# A helical minibinder against a Gordonia YCII-related protein

The surface covered by the binder is a stretch of β-strands, bordered by loops and a short helical segment, on a YCII-related domain-containing protein from Gordonia. It mixes aromatic and aliphatic side chains with acidic ones.

Target sequence, possibly one domain of the protein: MTTRISVGQHEALMLLASEQPDPAIQEQMALVTTYEGPATMARLDVPSSGRVRQKDGPCPSAIAVVDGSGELVGELILWIANGRIETVEQTWYSAESPKALPSRESVATYGDLGFCSR

Starting binder sequence: MKRRRQELLFEFFEYQFEIYTLLFKRRSADDDEREEIDEEVRELLREILKLLEEVGDEGAEEKVDDVLEGFFDGDYEKISEVFNKMAKVFEESN

Computed backbone of the complex, before any changes:
């Protein structure tokens, strides 16, 4: 049911949050310690009652999930609902869905990978 | 070769992201806005089709049709499942 977020996983989530223009997103993510549901649609347990300014729906920036050789293999998308961070979605393309959120060493910004954002 | 497939996967993720944005927006859209959203989604799926066809995916049209069906049904889980199958097409070893 509730899954604890490791230090390395939290660092990956903080990278995702820091990529967003609204600083309230990073502030809320800093308070997250657990999530519910699968690692592919991790519903964050956000204790703060504060509200973000980001419109409900997906946040404007995503970050890459990378494999051991640093190649792009997935993506993390942060979702806003009711004025708060709600869900981290992890995409993948292997036969088995990921069982865990990626740790910091398994994520990167698209700029760091040499991709131009649109 | 590896770089080209990585670039295609990155472009695919950008289109996927835009389609997810439209899916959420569509849930509260009026009829006129919905029509604009549906037209935009078809355009994005045509771009995805080009990416899948570039790498030789023989099932490209079926996957695109499946996403479109899920989109009109508001079925996020179906769309996500098909998108993951699409992403696999860009895997180096396929």

All structures and changes in binding come from a computational model that assesses predicted interfaces, and none is measured. Each variant is built on and compared with the reference, the best design so far. Mutations always refer to the binder.

## Helix 1 and the target's strands and loops

One would expect the F10E+F13Y variant to bind more weakly than the reference, here the starting design. The mutations put a charge and a hydroxyl on helix 1 in place of purely nonpolar rings. Neither design can be placed reliably on the target, so contacts cannot explain the loss.

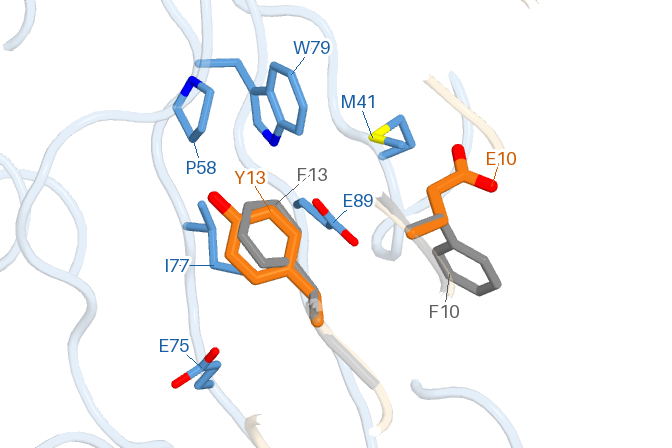
F10E+F13Y near target M41, P58, E75, I77, W79 and E89, with the old binder laid onto the new pose (old side chains gray, new ones orange, target blue). Each close-up shows one of several predicted models, with close polar atoms joined by dashes; only those that persist from model to model count as bonds in the text.

The Q16H variant looks, in the model, like neither a better nor a worse binder than the reference. Exchanging an amide for an imidazole on helix 1 leaves the binding mode uncertain, and the starting design is retained.

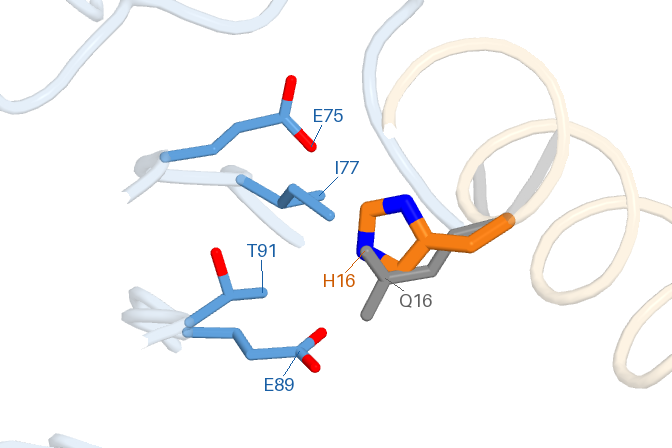
Q16H with target E75, I77, E89 and T91.

For F17L, predicted binding shows a large gain over the reference. The binder now takes a defined position, with L17 of helix 1 resting against target P58 and I77. Leucine plausibly fits this nonpolar patch where a larger, rigid ring does not. This variant becomes the reference.

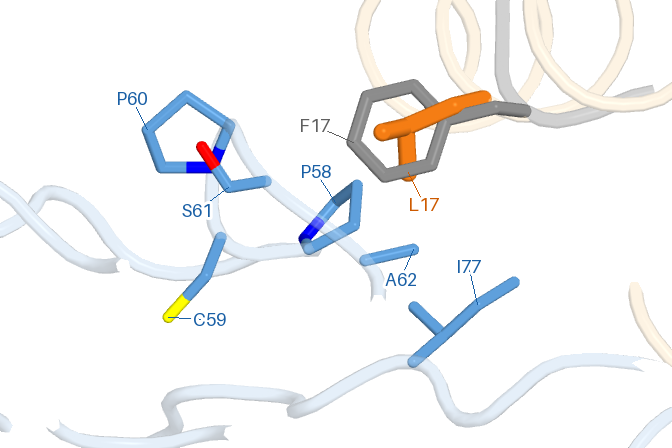
F17L with target P58, C59, P60, S61, A62 and I77.

The L17Y+A87G variant is expected to bind far more weakly than the reference. Y17 keeps target P58 but trades I77 for C59 and P60, while G87 on helix 4 grazes only target Y93, where alanine also brushed W92. Binder F13 and F24 gain contacts with target Y93 and D56, respectively. An aromatic ring may again be too bulky at position 17, although glycine could also destabilize helix 4.

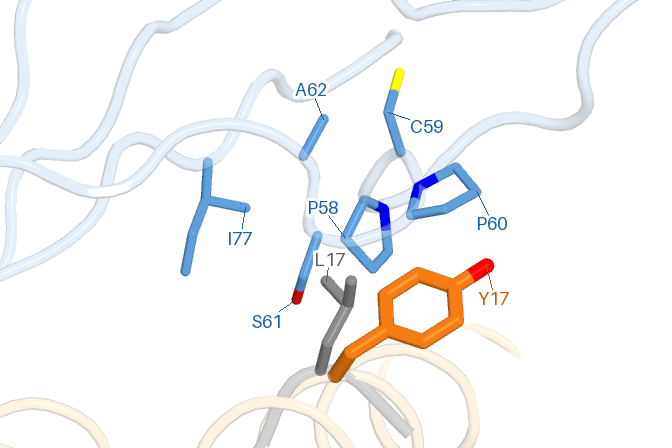
L17Y with target P58, C59, P60, S61, A62 and I77.

F10I looks like a much worse binder in the prediction. On helix 1, F10 lies against target Y110, F115 and C116; isoleucine keeps the two aromatics but exchanges C116 for L72. A flat ring probably fills this site better than a shorter, β-branched side chain.

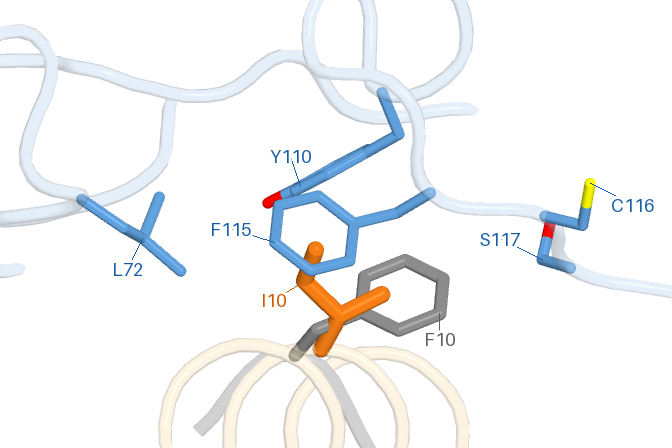
F10I with target L72, Y110, F115, C116 and S117.

## Helix 4 and positions away from the target

Computed binding for E91D is on a par with the reference, which is retained. Both acids lie against target Y93 from helix 4, so this contact appears to tolerate a shorter side chain.

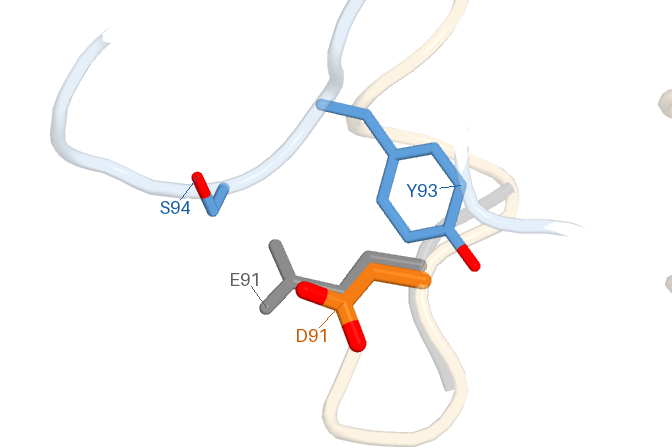
E91D with target Y93 and S94.

One would expect S80R to bind more tightly than the reference. The serine on helix 4 only skims target E89, whereas arginine forms a salt bridge with it, lies against target M41 and hydrogen-bonds to the backbone of target T40. Its reach and charge seem to outweigh a lost contact between binder N84 and target W92. The mutation is carried forward.

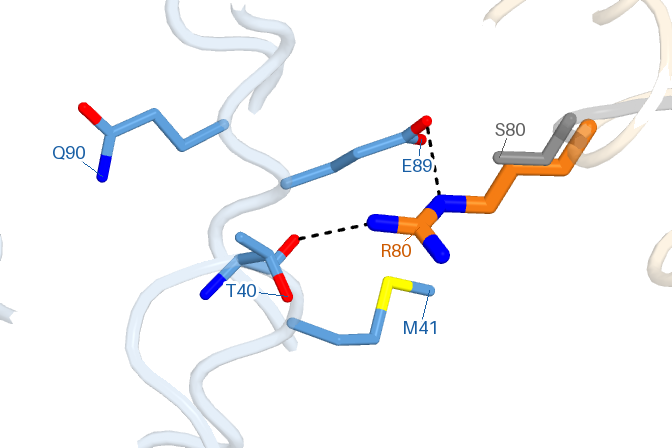
S80R with target T40, M41, E89 and Q90.

The L68R+M86A variant looks like a better binder in the model. Neither position 68 on helix 3 nor 86 on helix 4 touches the target consistently, before or after. Binder Y20 gains contact with target E89, which may reflect an indirect adjustment, but the contacts credit neither mutation individually. Both enter the reference.

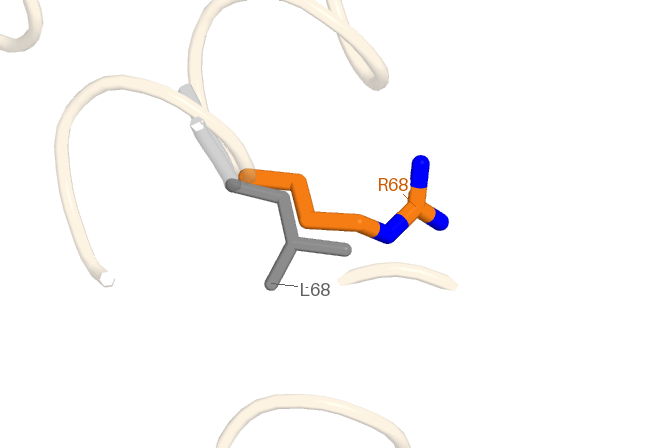
L68R, with no target residue close enough to be drawn.

With R80K, the predicted result is a loss relative to the reference. Lysine preserves the salt bridge to target E89 and the contact with M41, but gives up arginine's hydrogen bonding to target T40. Positive charge alone thus seems insufficient, and the guanidinium group, which can donate hydrogen bonds in several directions, is kept.

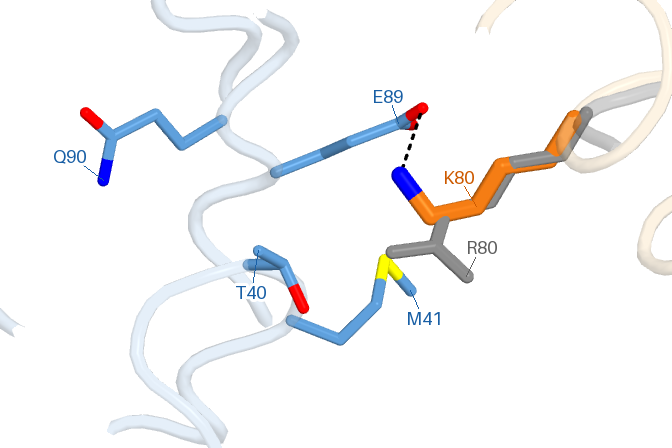
R80K with target T40, M41, E89 and Q90.

The I48V+K88R variant is expected to bind more tightly than the reference. Position 48 on helix 2 has no lasting target contact with either side chain. On helix 4, K88 only brushes target Y93, S94 and A95, whereas R88 settles against S94 and A95 and hydrogen-bonds to the S94 backbone. That is a plausible source of the gain, although neither mutation is tested alone. Both are carried forward.

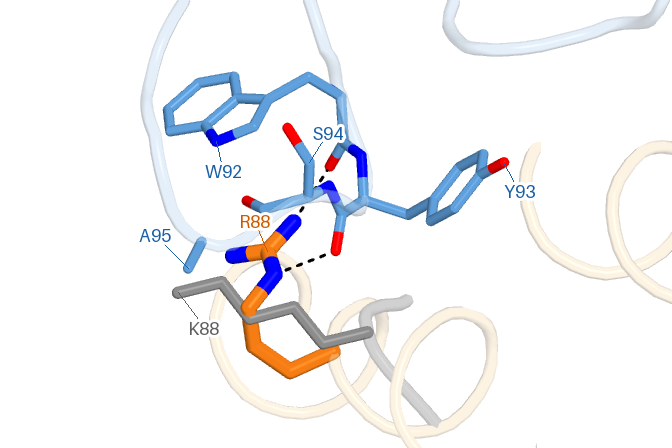
K88R with target W92, Y93, S94 and A95.

## Along helix 1 and across to helix 4

F13V+N84R looks like a far worse binder in the model. F13 on helix 1 spans target L72, G74, E75 and T91, while valine reaches only E75 and Y93. Position 84 touches target W92 with either side chain. Binder Y20 also loses its hydrogen bond to target E89, and binder F90 and E91 lose contact with target Y93 and S94, respectively. Removing the ring may loosen the wider interface, though N84R could contribute.

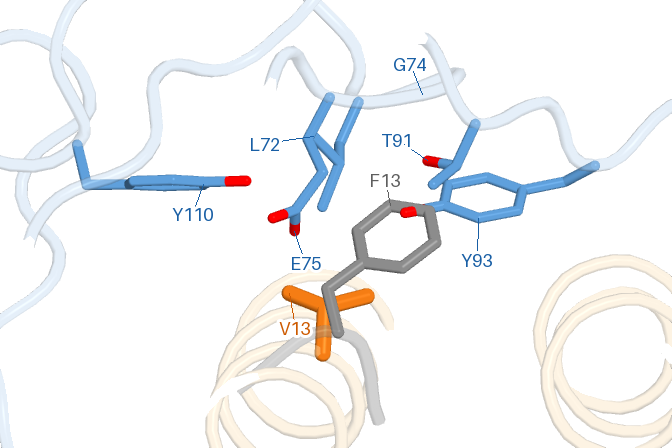
F13V with target L72, G74, E75, T91, Y93 and Y110.

For F13V+K25E, computed binding falls far below the reference. E25 on helix 1 forms a salt bridge with target K55, where lysine had no stable contact, but V13 retains only target E75. Binder Q6 loses its hydrogen bond to the backbone of target L72, and binder F90 and E91 lose the same contacts as before. The new charge pair apparently cannot make up for the missing ring.

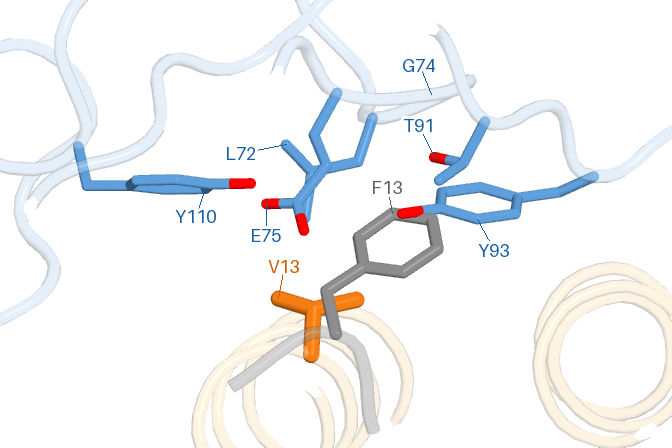
F13V with target L72, G74, E75, T91, Y93 and Y110.

One would expect Y20Q to bind far more weakly than the reference. Y20 on helix 1 lies against target P58, I77, W79 and E89 and hydrogen-bonds to E89. Glutamine keeps only the hydrogen bond, and binder Y76 loses contact with target M41. This suggests that much of tyrosine's value lies in its ring covering nonpolar surface.

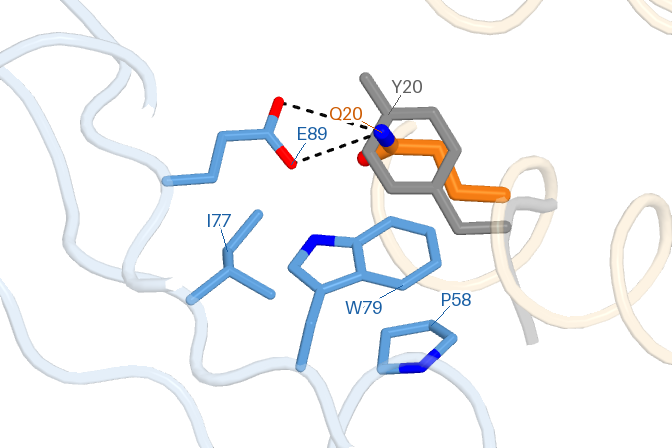
Y20Q with target P58, I77, W79 and E89.

Q6H+Y15F, both on helix 1, looks like a much poorer binder in the prediction. Histidine stays against target E71 and hydrogen-bonds to it, but gives up glutamine's bond to the backbone of target L72. F15 loses the marginal contact of tyrosine with target R118. The backbone bond may be the more useful anchor, but the two effects cannot be separated.

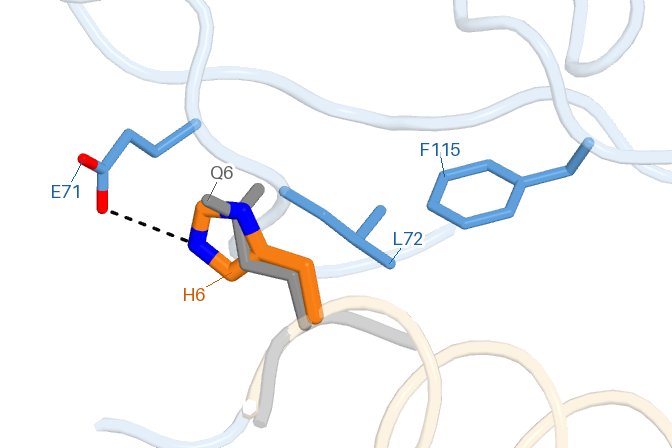
Q6H with target E71, L72 and F115.

Predicted binding for R4N shows a loss relative to the reference. Neither side chain at this helix 1 position holds on to the target, yet neighboring binder R3 loses its hydrogen bonds to the backbone of target L113 and G114 and its contact with F115. Asparagine, a poorer helix former, may unsettle the start of the helix.

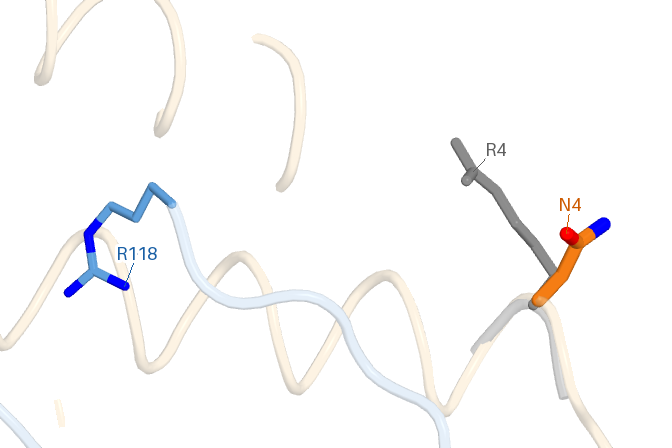
R4N with target R118.

The F10V+E91V variant is expected to bind far more weakly than the reference. V10 keeps target Y110 and F115 but, like isoleucine, misses C116. V91 keeps target Y93 but loses S94 and the hydrogen bond that glutamate now makes to the A95 backbone. Binder Y20 also loses its bond to target E89. The result fits a preference for phenylalanine at position 10, though either mutation may be responsible.

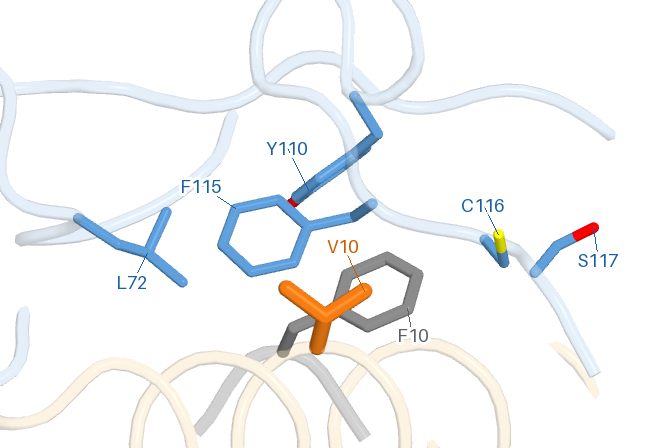
F10V with target L72, Y110, F115, C116 and S117.

F13V+A87S looks like a far worse binder in the model. S87 stays against target Y93 and adds a hydrogen bond to the W92 backbone, while V13 again loses target L72, G74 and T91 and picks up Y93. Binder F90 loses its contact with target Y93. F13V is never tested alone, but large losses with different partner mutations point to it as the common cause.

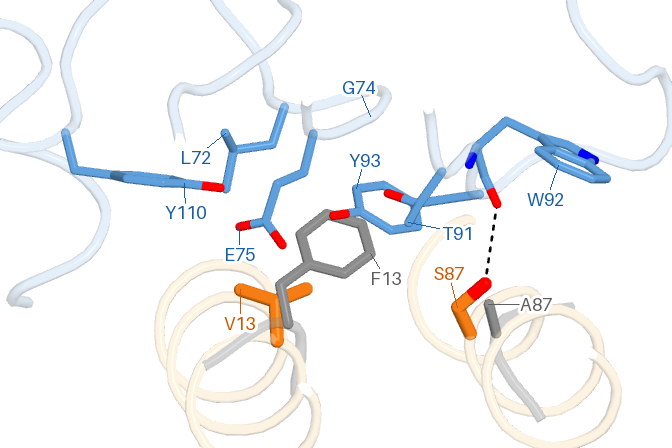
F13V+A87S with target L72, G74, E75, T91, W92, Y93 and Y110.

## The whole interface

The best design overall carries F17L+I48V+L68R+S80R+M86A+K88R. It is predicted to bind far better than the starting design, through a confidently modelled interface formed by helices 1 and 4.

Final binder sequence: MKRRRQELLFEFFEYQLEIYTLLFKRRSADDDEREEIDEEVRELLREVLKLLEEVGDEGAEEKVDDVREGFFDGDYEKIREVFNKAARVFEESN

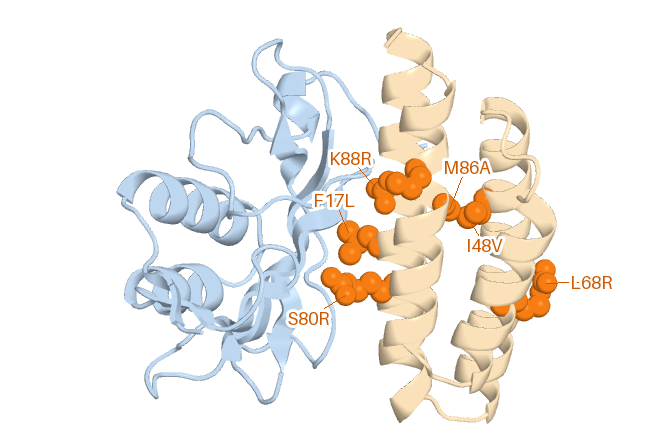
The final complex, with the target pale blue, the binder pale orange and side chains that differ from the start as orange spheres.

The predictions favor a nonpolar ridge on helix 1 with side chains matched to each site. Binder F10 meets target Y110, F115 and C116, and binder F13 covers target L72, G74, E75 and T91. Position 17 suits leucine against target P58 and I77, while Y20 combines ring contact around target I77 and W79 with a hydrogen bond to E89.

At the margins, the predictions favor long polar side chains that reach the target's backbone: binder R3 to L113 and G114, Q6 to L72, R80 to T40, and R88 to S94. Arginine is preferred over lysine at position 80, where it also pairs with target E89, and position 91 tolerated either acid when tested.

The changes to avoid, on these predictions, are β-branched residues at binder positions 10 and 13, aromatic rings at 17, loss of the ring at 20, and asparagine at 4. An extra salt bridge or hydrogen bond elsewhere is not expected to compensate for lost aromatic contact.